Target: Response regulator, from Betaproteobacteria bacterium: MRVLVIEDNVDLRDYLRLALESQEYEVFTARNGQEALGYLNGHPVDVVLTDLFMPEMDGIETISTVRKQFPSVRVVAMSGRPGVDYLSVARELGVACTLRKPFEIDELLAALKNLQP

Binder: the starting nanobody, numbered sequentially along the chain shown rather than by an antibody scheme: QVQLQESGGGLVQAGGSLRLSCAASGRTSYTYAMGWFRKAPGKEREFVAAIYLATGRIYYADSVKGRFAFSRDNAKNTVYLQMNSLKPEDTAVYYCVAVRLVDVDIDEPGEWQYWGQGTQVTVSS

This is the structural model for those sequences.
């Protein structure tokens, strides 16, 4: 399963890549939605794992664009802010799963396992 | 679920060195970060240094940068803090810390899940 990780924080991005690669996922990374959309236009991806953060509405806009332009790509949204409203907006955009930060890596691994065919 | 055991504290004269060790046991897989905090009497817990275990990237508090060196031995689940050029203001109880939760603020003491018992470092003038 090919996973594109969208995360601006280098320490978190690298941690997620290495943790998912250790579970034999094929992992690609992007620092923001613009970079991610550029990658998606040229490469097949099964799952987008994206950080979602208000007031940085770029995460919401990225999800909306992925859902519209790449409808077969499943989205997992992560949010670091307390509050159901951010994750509720992501659910209305049709993301496959939501994760509230901070989280145990096992929660992410379980979510991805549930998305496998 | 993670147990941390510090060692290596003691009394040293200003300008001297000490090496702290922290051995981790229990549920240590996927540990996000390990680090050191210190607490002096009458002061709040202060971030000293941390390592992101997946990448090996290390961060130091400004007050110790250039004097302290963080390292690890993955085979032994052990991290070390080499403390050089010690000053009386470095006197504190030093705590080894660990966190399994992803994306915590490493310089905030309330973000860390596991704390050792602490080891006393005393720097005399």
């Amino acid at each position: 399963m090919r996973v594109l990780v969208i995360e601006d924080n280098v320490d978190l991005r690298d941690y997620l890549r290495l943790a998912l690669e250790s579970q034999e996922y094929e992992v690609f990374t992007a620092r923001n939605g613009q970079e991610a959309l550029g990658y998606l236009n040229g490469h097949p991806v099964d799952v987008v794992l994206t950080d979602l953060f208000m007031p940085e509405m770029d995460g919401i806009e990225t999800i909306s664009t992925v859902r519209k332009q790449f409808p077969s790509v499943r989205v997992v949204a992560m949010s670091g802010r307390p509050g159901v409203d951010y994750l509720s907006v992501a659910r209305e955009l049709g993301v496959a799963c939501t994760l509230r930060k901070p989280f145990e890596i096992d929660e992410l691994l379980a979510a991805l396992k549930n998305l496998q065919p | 679920q993670v147990q941390l055991q510090e060692s290596g504290g003691g009394l040293v004269q200003a300008g001297g060195s000490l090496r702290l060790s922290c051995a981790a046991s229990g549920r240590t897989s996927y540990t996000y970060a390990m680090g050191w905090f210190r607490k002096a009497p009458g002061k709040e817990r202060e971030f000293v240094a941390a390592i992101y275990l997946a990448t090996g990237r290390i961060y130091y508090a400004d007050s110790v940068k250039g004097r302290f060196a963080f390292s690890r031995d993955n085979a032994k689940n052990t991290v070390y803090l080499q403390m050089n050029s010690l000053k009386p203001e470095d006197t504190a109880v030093y705590y080894c810390v660990a966190v399994r939760l992803v994306d915590v603020d490493i310089d905030e003491p309330g973000e860390w899940q596991y704390w050792g018992q602490g080891t006393q470092v005393t720097v005399s003038s």

The structures and the binding outcomes described here were all computed by structure prediction; none was measured.

## Mutant 1: Y52D and R100G

The first mutant made two edits to the starting design, which served as the first incumbent, the best design so far. Y52D lay in the second binding loop (CDR2), where the binder's Tyr52 had packed against the target's Asp11. R100G lay in the third loop (CDR3), where Arg100 had formed salt bridges with the target's Glu104 and Asp106.

The complex formed by the target and the binder bearing Y52D and R100G was predicted to be far looser than with the incumbent, which was kept. The model gave no dependable placement for either new residue. A likely reason is charge: one edit set an acid near the target's Asp11, and the other removed a positive charge that had faced two acids. The pair cannot show which mattered more.

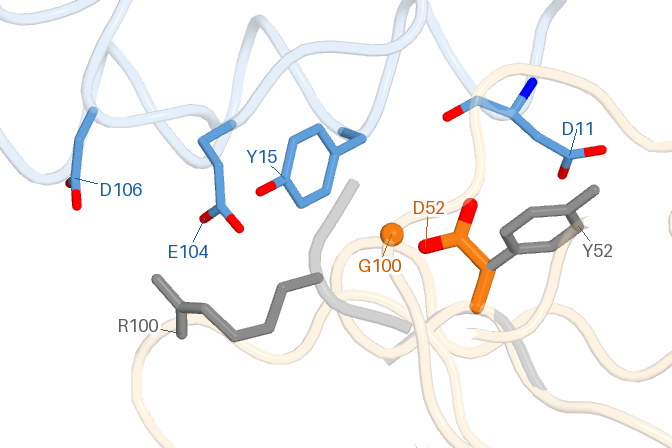
Close-up of Y52D and R100G laid onto the earlier design's pose, with the old side chains gray, the new ones orange and the target's Asp11, Tyr15, Glu104 and Asp106 blue. These views use one predicted model apiece and draw its polar contacts as dashes; the text counts only contacts that most of the models share.

## Mutant 2: Y52N

This mutant changed only the binder's position 52. Tyr52, in CDR2, still packed on the target's Asp11 in the incumbent, and Y52N replaced its aromatic ring with a short, uncharged amide.

Y52N was predicted to be strongly unfavorable for binding, and the incumbent stayed in place. Asn52 kept only a marginal contact with Asp11. Asparagine carries no charge, so repulsion cannot account for this loss; the missing bulk of the ring is the likelier cause.

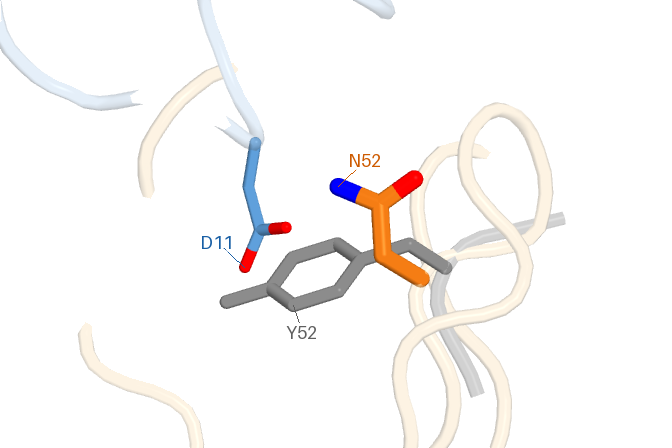
Close-up of Y52N beside the target's Asp11.

## Mutant 3: Y52H, R100H and V104T

Three edits came together. Y52H again replaced the tyrosine that packed on the target's Asp11. R100H replaced the arginine paired with the target's Glu104 and Asp106. V104T, also in CDR3, changed a valine that made only a fleeting contact with the target's Pro102.

Against the incumbent, the trio was predicted to lose heavily on binding, and it was not carried forward. None of the three new side chains had a reliable position in the model. Histidine is smaller than tyrosine and usually carries less positive charge than arginine, so both main contacts were probably weakened, though the edits cannot be judged separately.

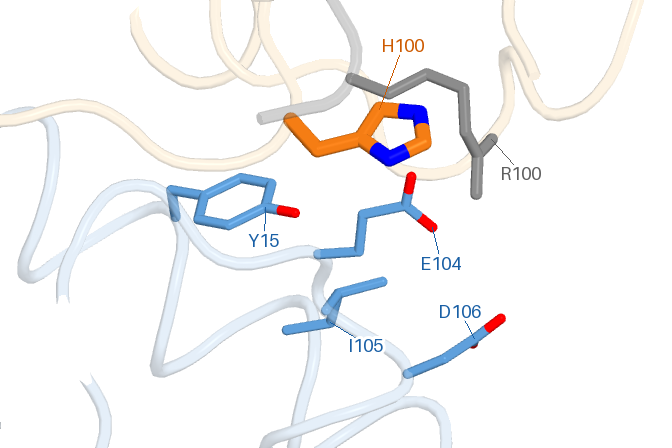
Close-up of R100H near the target's Tyr15, Glu104, Ile105 and Asp106.

## Mutant 4: Y30T, T55Y and V104Y

In CDR1, the binder's Tyr30 made a backbone hydrogen bond to the target's Tyr15, a hydrogen bond to Gln23, and packing contacts with Ile105 and Leu109. Y30T shortened that side chain. T55Y enlarged a CDR2 residue that packed on the target's Asp14, and V104Y enlarged the CDR3 valine near Pro102.

If the binder took on these edits, its engagement with the target was expected to be severely impaired, so the incumbent remained. Thr30 kept the backbone bond and the Ile105 contact but lost those to Gln23 and Leu109. Tyr55 gained contacts with the target's Arg17 and Leu18, including a hydrogen bond to Arg17, while Tyr104 found no lasting partner. The shorter side chain at position 30 may have cost more than Tyr55 gained, but the combination leaves this open.

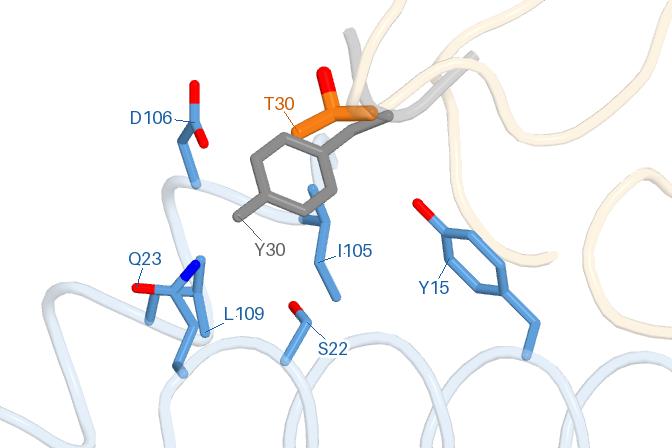
Close-up of Y30T near the target's Tyr15, Ser22, Gln23, Ile105, Asp106 and Leu109.

## Mutant 5: Y52E

Position 52 was edited alone once more. The incumbent's Tyr52 packed on the target's Asp11; Y52E offered a longer acid than the aspartate tried earlier.

The complex formed by the target and the binder bearing Y52E was predicted to be far looser than with the incumbent, which was retained. Glu52 made only slight contact with the target's Asp11 and Tyr15. Nearby, the binder's Tyr30 lost its backbone bond to Tyr15, and Tyr59 lost its hydrogen bond to Asp11. Loss of the aromatic ring, compounded by like charges at Asp11, would fit this result.

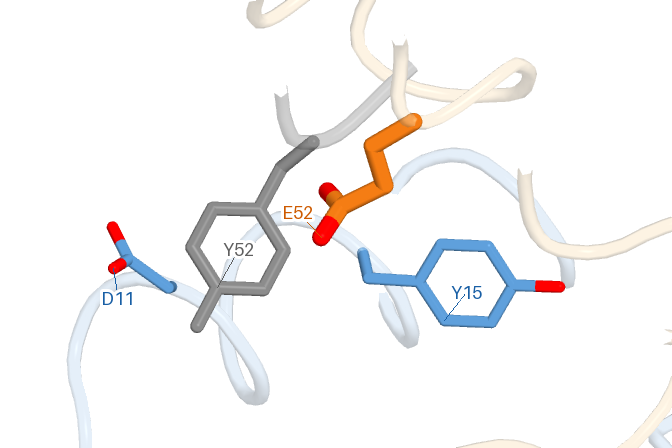
Close-up of Y52E near the target's Asp11 and Tyr15.

## Mutant 6: Y52W and D103E

Y52W exchanged one aromatic residue for a larger one at the position facing the target's Asp11. D103E lengthened a CDR3 acid that packed on the target's Leu12 and Lys101 and formed a salt bridge with Lys101.

The pair was predicted to be neutral for binding, and the incumbent was kept. Trp52 still packed on Asp11, and Glu103 held the salt bridge with Lys101 while gaining a hydrogen bond to the target's Asn9. It also came close to the target's Asp51, another acid. Keeping an aromatic ring at 52 and a negative charge at 103 probably preserved the main chemistry, although one edit could have masked a cost of the other.

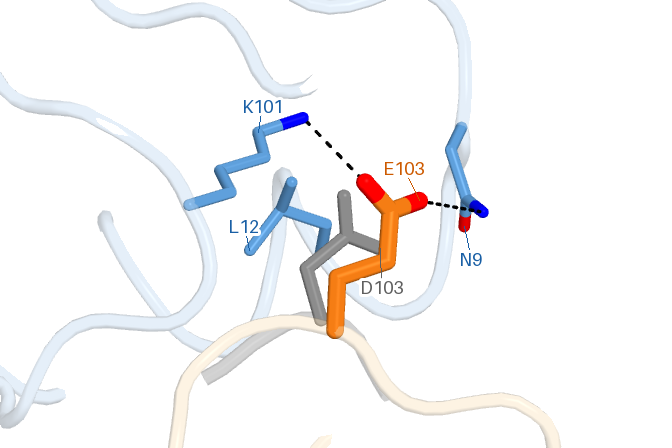
Close-up of D103E near the target's Asn9, Leu12 and Lys101.

## Mutant 7: R100F

This single edit tested CDR3 position 100, where the incumbent's Arg100 bridged the target's Glu104 and Asp106. R100F put a neutral aromatic ring in place of the positive charge.

Against the incumbent, R100F was predicted to lose on binding, by a clear but not extreme margin, and it was set aside. Phe100 only grazed the target's Tyr15, Phe103 and Glu104. Phenylalanine cannot form a salt bridge, which is the most likely reason for the loss.

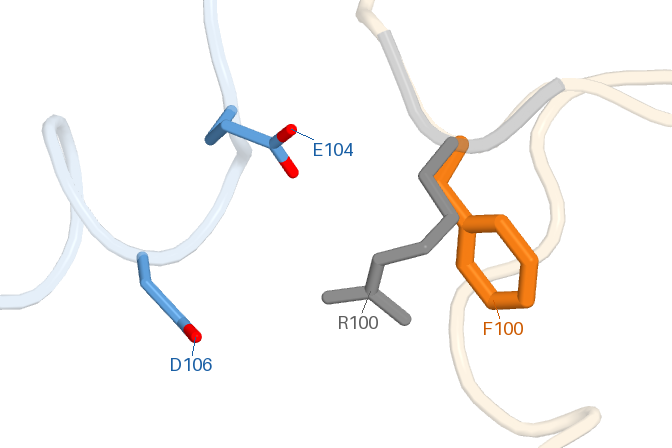
Close-up of R100F near the target's Glu104 and Asp106.

## Mutant 8: E108K

The binder's Glu108, in CDR3, had no lasting contact with the target. E108K reversed its charge from negative to positive.

If the binder took on E108K, its engagement with the target was expected to be enhanced, and this mutant became the incumbent. Lys108 still touched nothing steadily. Elsewhere, the binder's Tyr32 gained packing on the target's Leu12, while Arg57 and Arg100 lost salt bridges to Asp14 and Asp106. The contacts do not explain the gain directly; a more favorable overall charge opposite an acidic patch is one possibility.

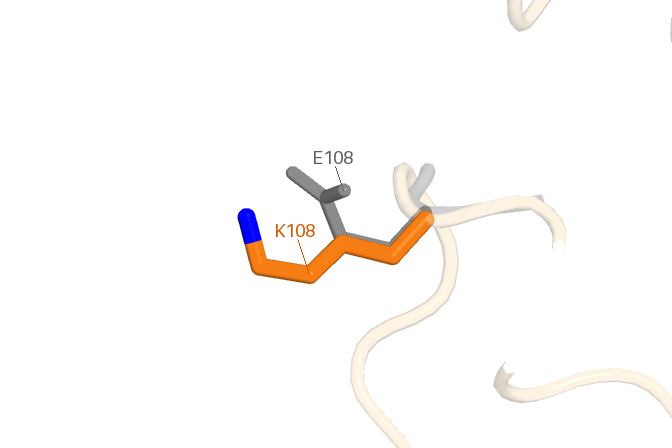
Close-up of E108K, with no target residue close enough to be drawn.

## Mutant 9: Y32F and D103S

Y32F, in CDR1, removed only the hydroxyl from a tyrosine packed on the target's Leu12 and Tyr15. D103S removed the acid that formed a salt bridge with the target's Lys101. In the incumbent, Asp103 also made a backbone hydrogen bond to Arg81 and sat near the like-charged Asp51.

The complex formed by the target and the binder bearing Y32F and D103S was predicted to be looser than with the incumbent, which stayed. Phe32 kept both packing contacts, whereas Ser103 kept only its packing on Lys101. The lost salt bridge is therefore the likelier cause, though the edits were not separated.

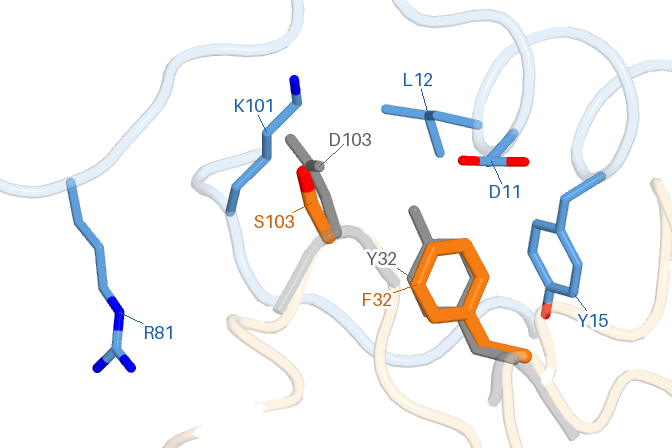
Close-up of Y32F and D103S near the target's Asp11, Leu12, Tyr15, Arg81 and Lys101.

## Mutant 10: R57E, D103L and V104A

In CDR2, the binder's Arg57 packed on the target's Val10 and formed a salt bridge with Asp11; R57E reversed its charge. D103L replaced the acid paired with Lys101, and V104A trimmed a valine that lightly touched Arg81 and Pro102.

The trio was predicted to be strongly unfavorable for binding, and the incumbent held its place. Glu57 packed on Asp11 without a salt bridge, and Leu103 made only weak contact with Lys101 and Pro102. Ala104 packed on the target's Gly80 and Lys101. Two charge pairings had gone, probably outweighing the new packing, but the loss cannot be divided among the edits.

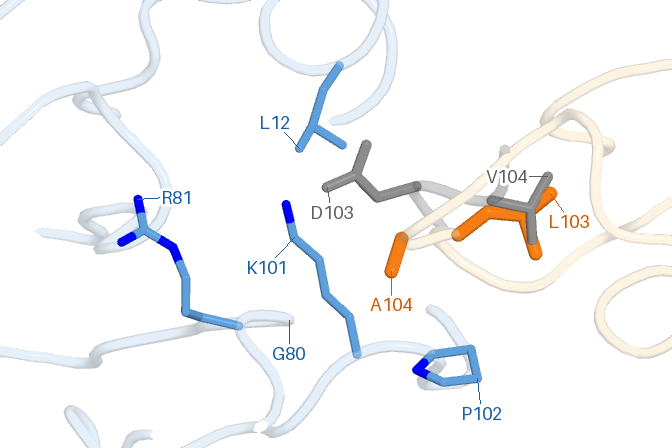
Close-up of D103L and V104A near the target's Leu12, Gly80, Arg81, Lys101 and Pro102.

## Mutant 11: V104A and E111Y

V104A returned, this time with E111Y. The binder's Val104 still made only light contact with the target's Arg81 and Pro102, while Glu111, also in CDR3, formed a salt bridge with Arg81.

Against the incumbent, the pair was predicted to win on binding, and both edits were carried forward. Ala104 barely met Pro102, and Tyr111 had no steady contact, so the gain came despite a lost salt bridge. The contacts offer no clear reason. They do suggest that the bridge to Arg81 was dispensable in this setting.

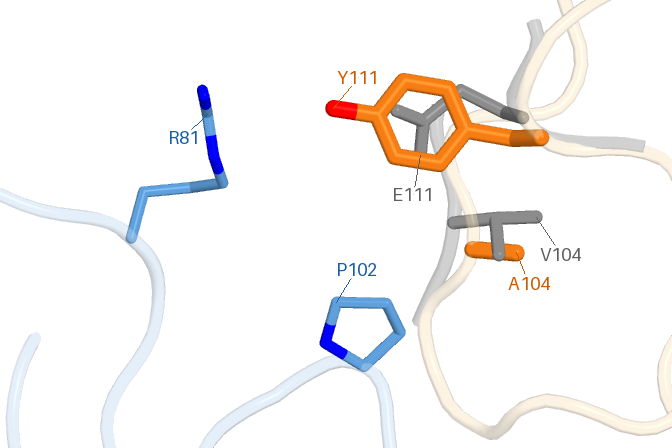
Close-up of V104A and E111Y near the target's Arg81 and Pro102.

## Mutant 12: Y52T, R57V and Y59S

All three edits fell in CDR2, around the target's Asp11. Tyr52 packed on it, Arg57 formed a salt bridge with it, and Tyr59 made a hydrogen bond to it. Y52T, R57V and Y59S replaced them with smaller, uncharged residues.

If the binder took on these edits, its engagement with the target was expected to be severely impaired, and the incumbent was kept. Thr52 still packed on Asp11, but Val57 scarcely reached it and Ser59 had no lasting contact. Losing the positive charge and the hydrogen bond together probably weakened the hold on Asp11.

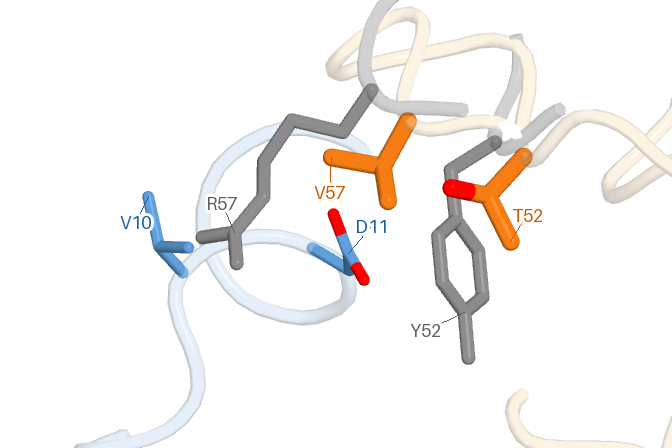
Close-up of Y52T and R57V near the target's Val10 and Asp11.

## Mutant 13: A54L and W112Y

The binder's Ala54, in CDR2, packed on the target's Asp14 and Tyr15. A54L enlarged it. W112Y changed a CDR3 residue with no steady target contact.

The complex formed by the target and the binder bearing A54L and W112Y was predicted to be no different from the incumbent, which remained. Leu54 packed on Tyr15, Leu18 and Ala19, while Tyr112 again touched nothing steadily. The binder's Tyr30 lost its backbone bond to Tyr15 and its hydrogen bond to Ser22. The added greasy contact may have been offset by those losses.

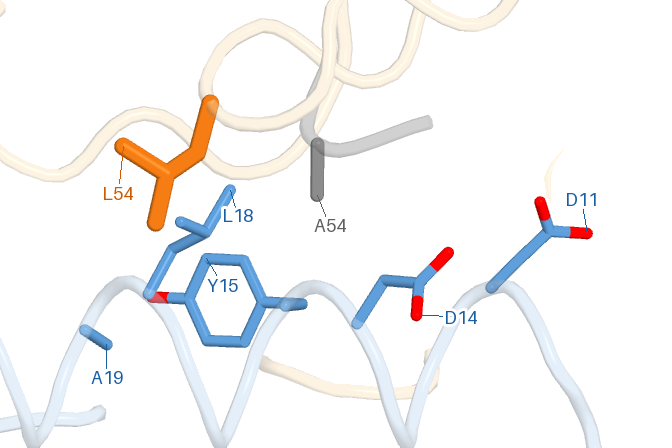
Close-up of A54L near the target's Asp11, Asp14, Tyr15, Leu18 and Ala19.

## Mutant 14: Y52L

Here Tyr52, still packed on the target's Asp11, was replaced alone by leucine, which is bulky and greasy but not aromatic.

Y52L was predicted to be strongly unfavorable for binding, and it was not adopted. Leu52 still packed on Asp11, but neighboring Ala54 lost its contact with Asp14, and Thr55 lost its contact with Val10. Aliphatic bulk was apparently no substitute for an aromatic ring here.

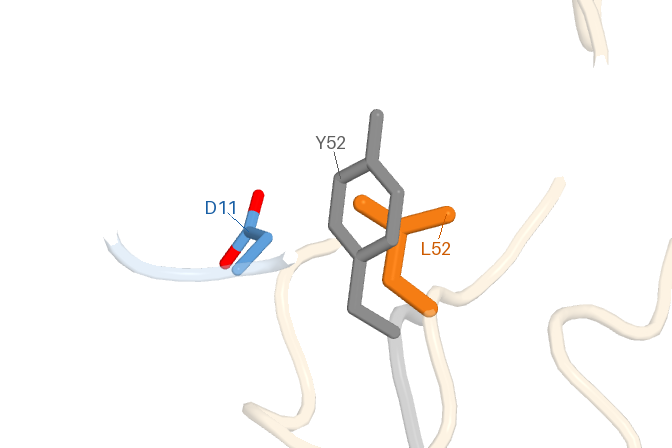
Close-up of Y52L beside the target's Asp11.

## Mutant 15: L101V

The binder's Leu101, in CDR3, packed on the target's Phe103 and Glu104. L101V kept the greasy character but shortened the side chain.

Against the incumbent, L101V was predicted to lose heavily on binding, so the incumbent stood. Val101 packed on Pro102, Phe103 and Glu104, so its own contacts do not explain the loss. The adjacent Val102 did lose its packing on the target's Tyr15, which hints that the smaller side chain disturbed how the loop settled.

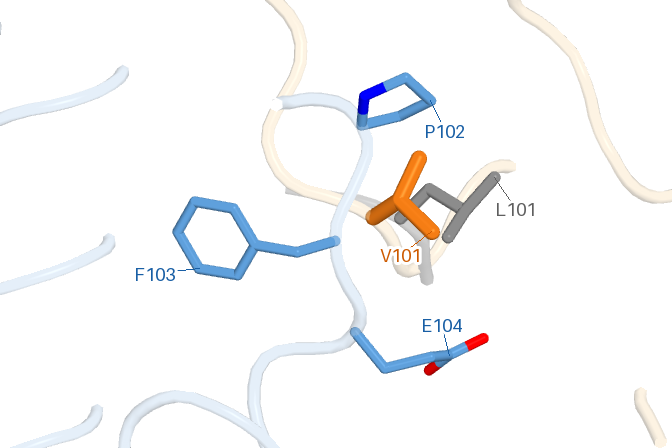
Close-up of L101V near the target's Pro102, Phe103 and Glu104.

## Mutant 16: Y32W, T55S and V99I

Y32W enlarged the CDR1 aromatic residue packed on the target's Leu12 and Tyr15. T55S trimmed a methyl group from a CDR2 residue that packed on Val10, Asp11 and Asp14 and made a hydrogen bond to Asp11. V99I slightly enlarged a CDR3 residue without steady target contact.

If the binder took on these edits, its engagement with the target was expected to be enhanced, and the mutant became the incumbent. Trp32 added Asp11 to its packing contacts, Ser55 kept its hydrogen bond to Asp11, and Ile99 remained out of contact. The broader ring at position 32 may have helped, but the gain belongs to the trio.

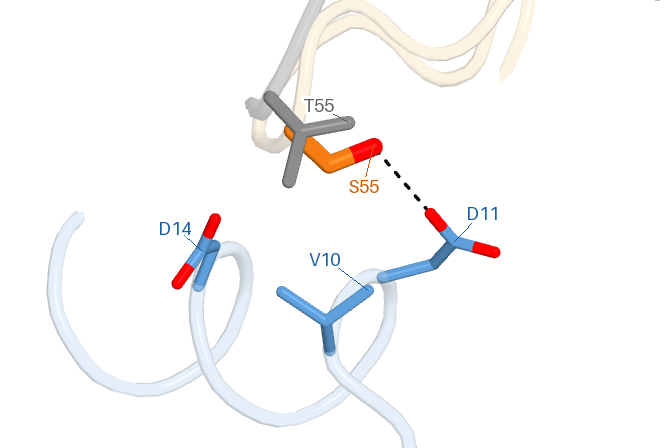
Close-up of T55S near the target's Val10, Asp11 and Asp14.

## Mutant 17: Y111S

In the incumbent, the binder's Tyr111 had come to pack on the target's Pro102. Y111S replaced it with a small polar residue.

The complex formed by the target and the binder bearing Y111S was predicted to be no different from the incumbent, which was kept. Ser111 had no lasting contact with the target. The packing on Pro102 therefore probably contributed little.

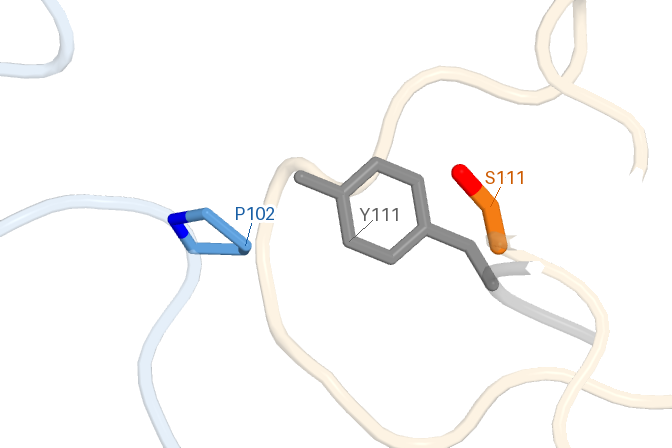
Close-up of Y111S near the target's Pro102.

## The best design

The overall best was mutant 16, which carried Y32W, T55S, V99I, V104A, E108K and E111Y and was predicted to bind far better than the starting design: QVQLQESGGGLVQAGGSLRLSCAASGRTSYTWAMGWFRKAPGKEREFVAAIYLASGRIYYADSVKGRFAFSRDNAKNTVYLQMNSLKPEDTAVYYCVAIRLVDADIDKPGYWQYWGQGTQVTVSS

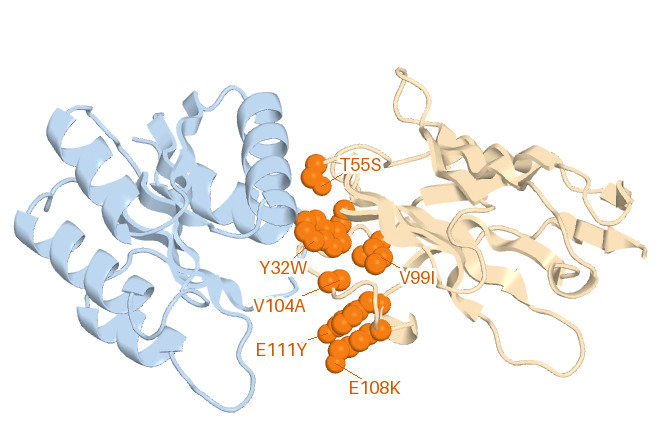
The whole final complex, with the target pale blue, the binder pale orange and the side chains that differ from the start shown as orange spheres.

## What this target wants from a binder

The predictions favored an aromatic residue at binder position 52, against the target's Asp11. Asparagine, glutamate and leucine each failed there alone; tryptophan was tolerated, though only alongside D103E. Position 32 also suited a broad aromatic side chain, with tryptophan part of a winning trio.

Positive charge suited the acidic parts of the surface. Arg57 faced Asp11, and replacing it with glutamate or valine accompanied large losses, always with other edits. Arg100 was better than phenylalanine, even though its salt bridges were not constant. Lys108 helped without touching the target. Opposite the target's Lys101, an acid at 103 looked preferable to serine or leucine, but those comparisons were also mixed.

Leucine was clearly favored over valine at 101, beside Phe103. At 30, tyrosine seemed worth keeping, while at 55 a small residue that can hydrogen bond served well; both views rest on combined edits. Positions 54 and 111 appeared more forgiving.

What the predictions advised against was an acid near Asp11, a small or purely aliphatic residue at 52, and the loss of positive charge at 100. They also warned against judging an edit by contact count alone: some gains came with fewer contacts, and some losses kept nearly all of them.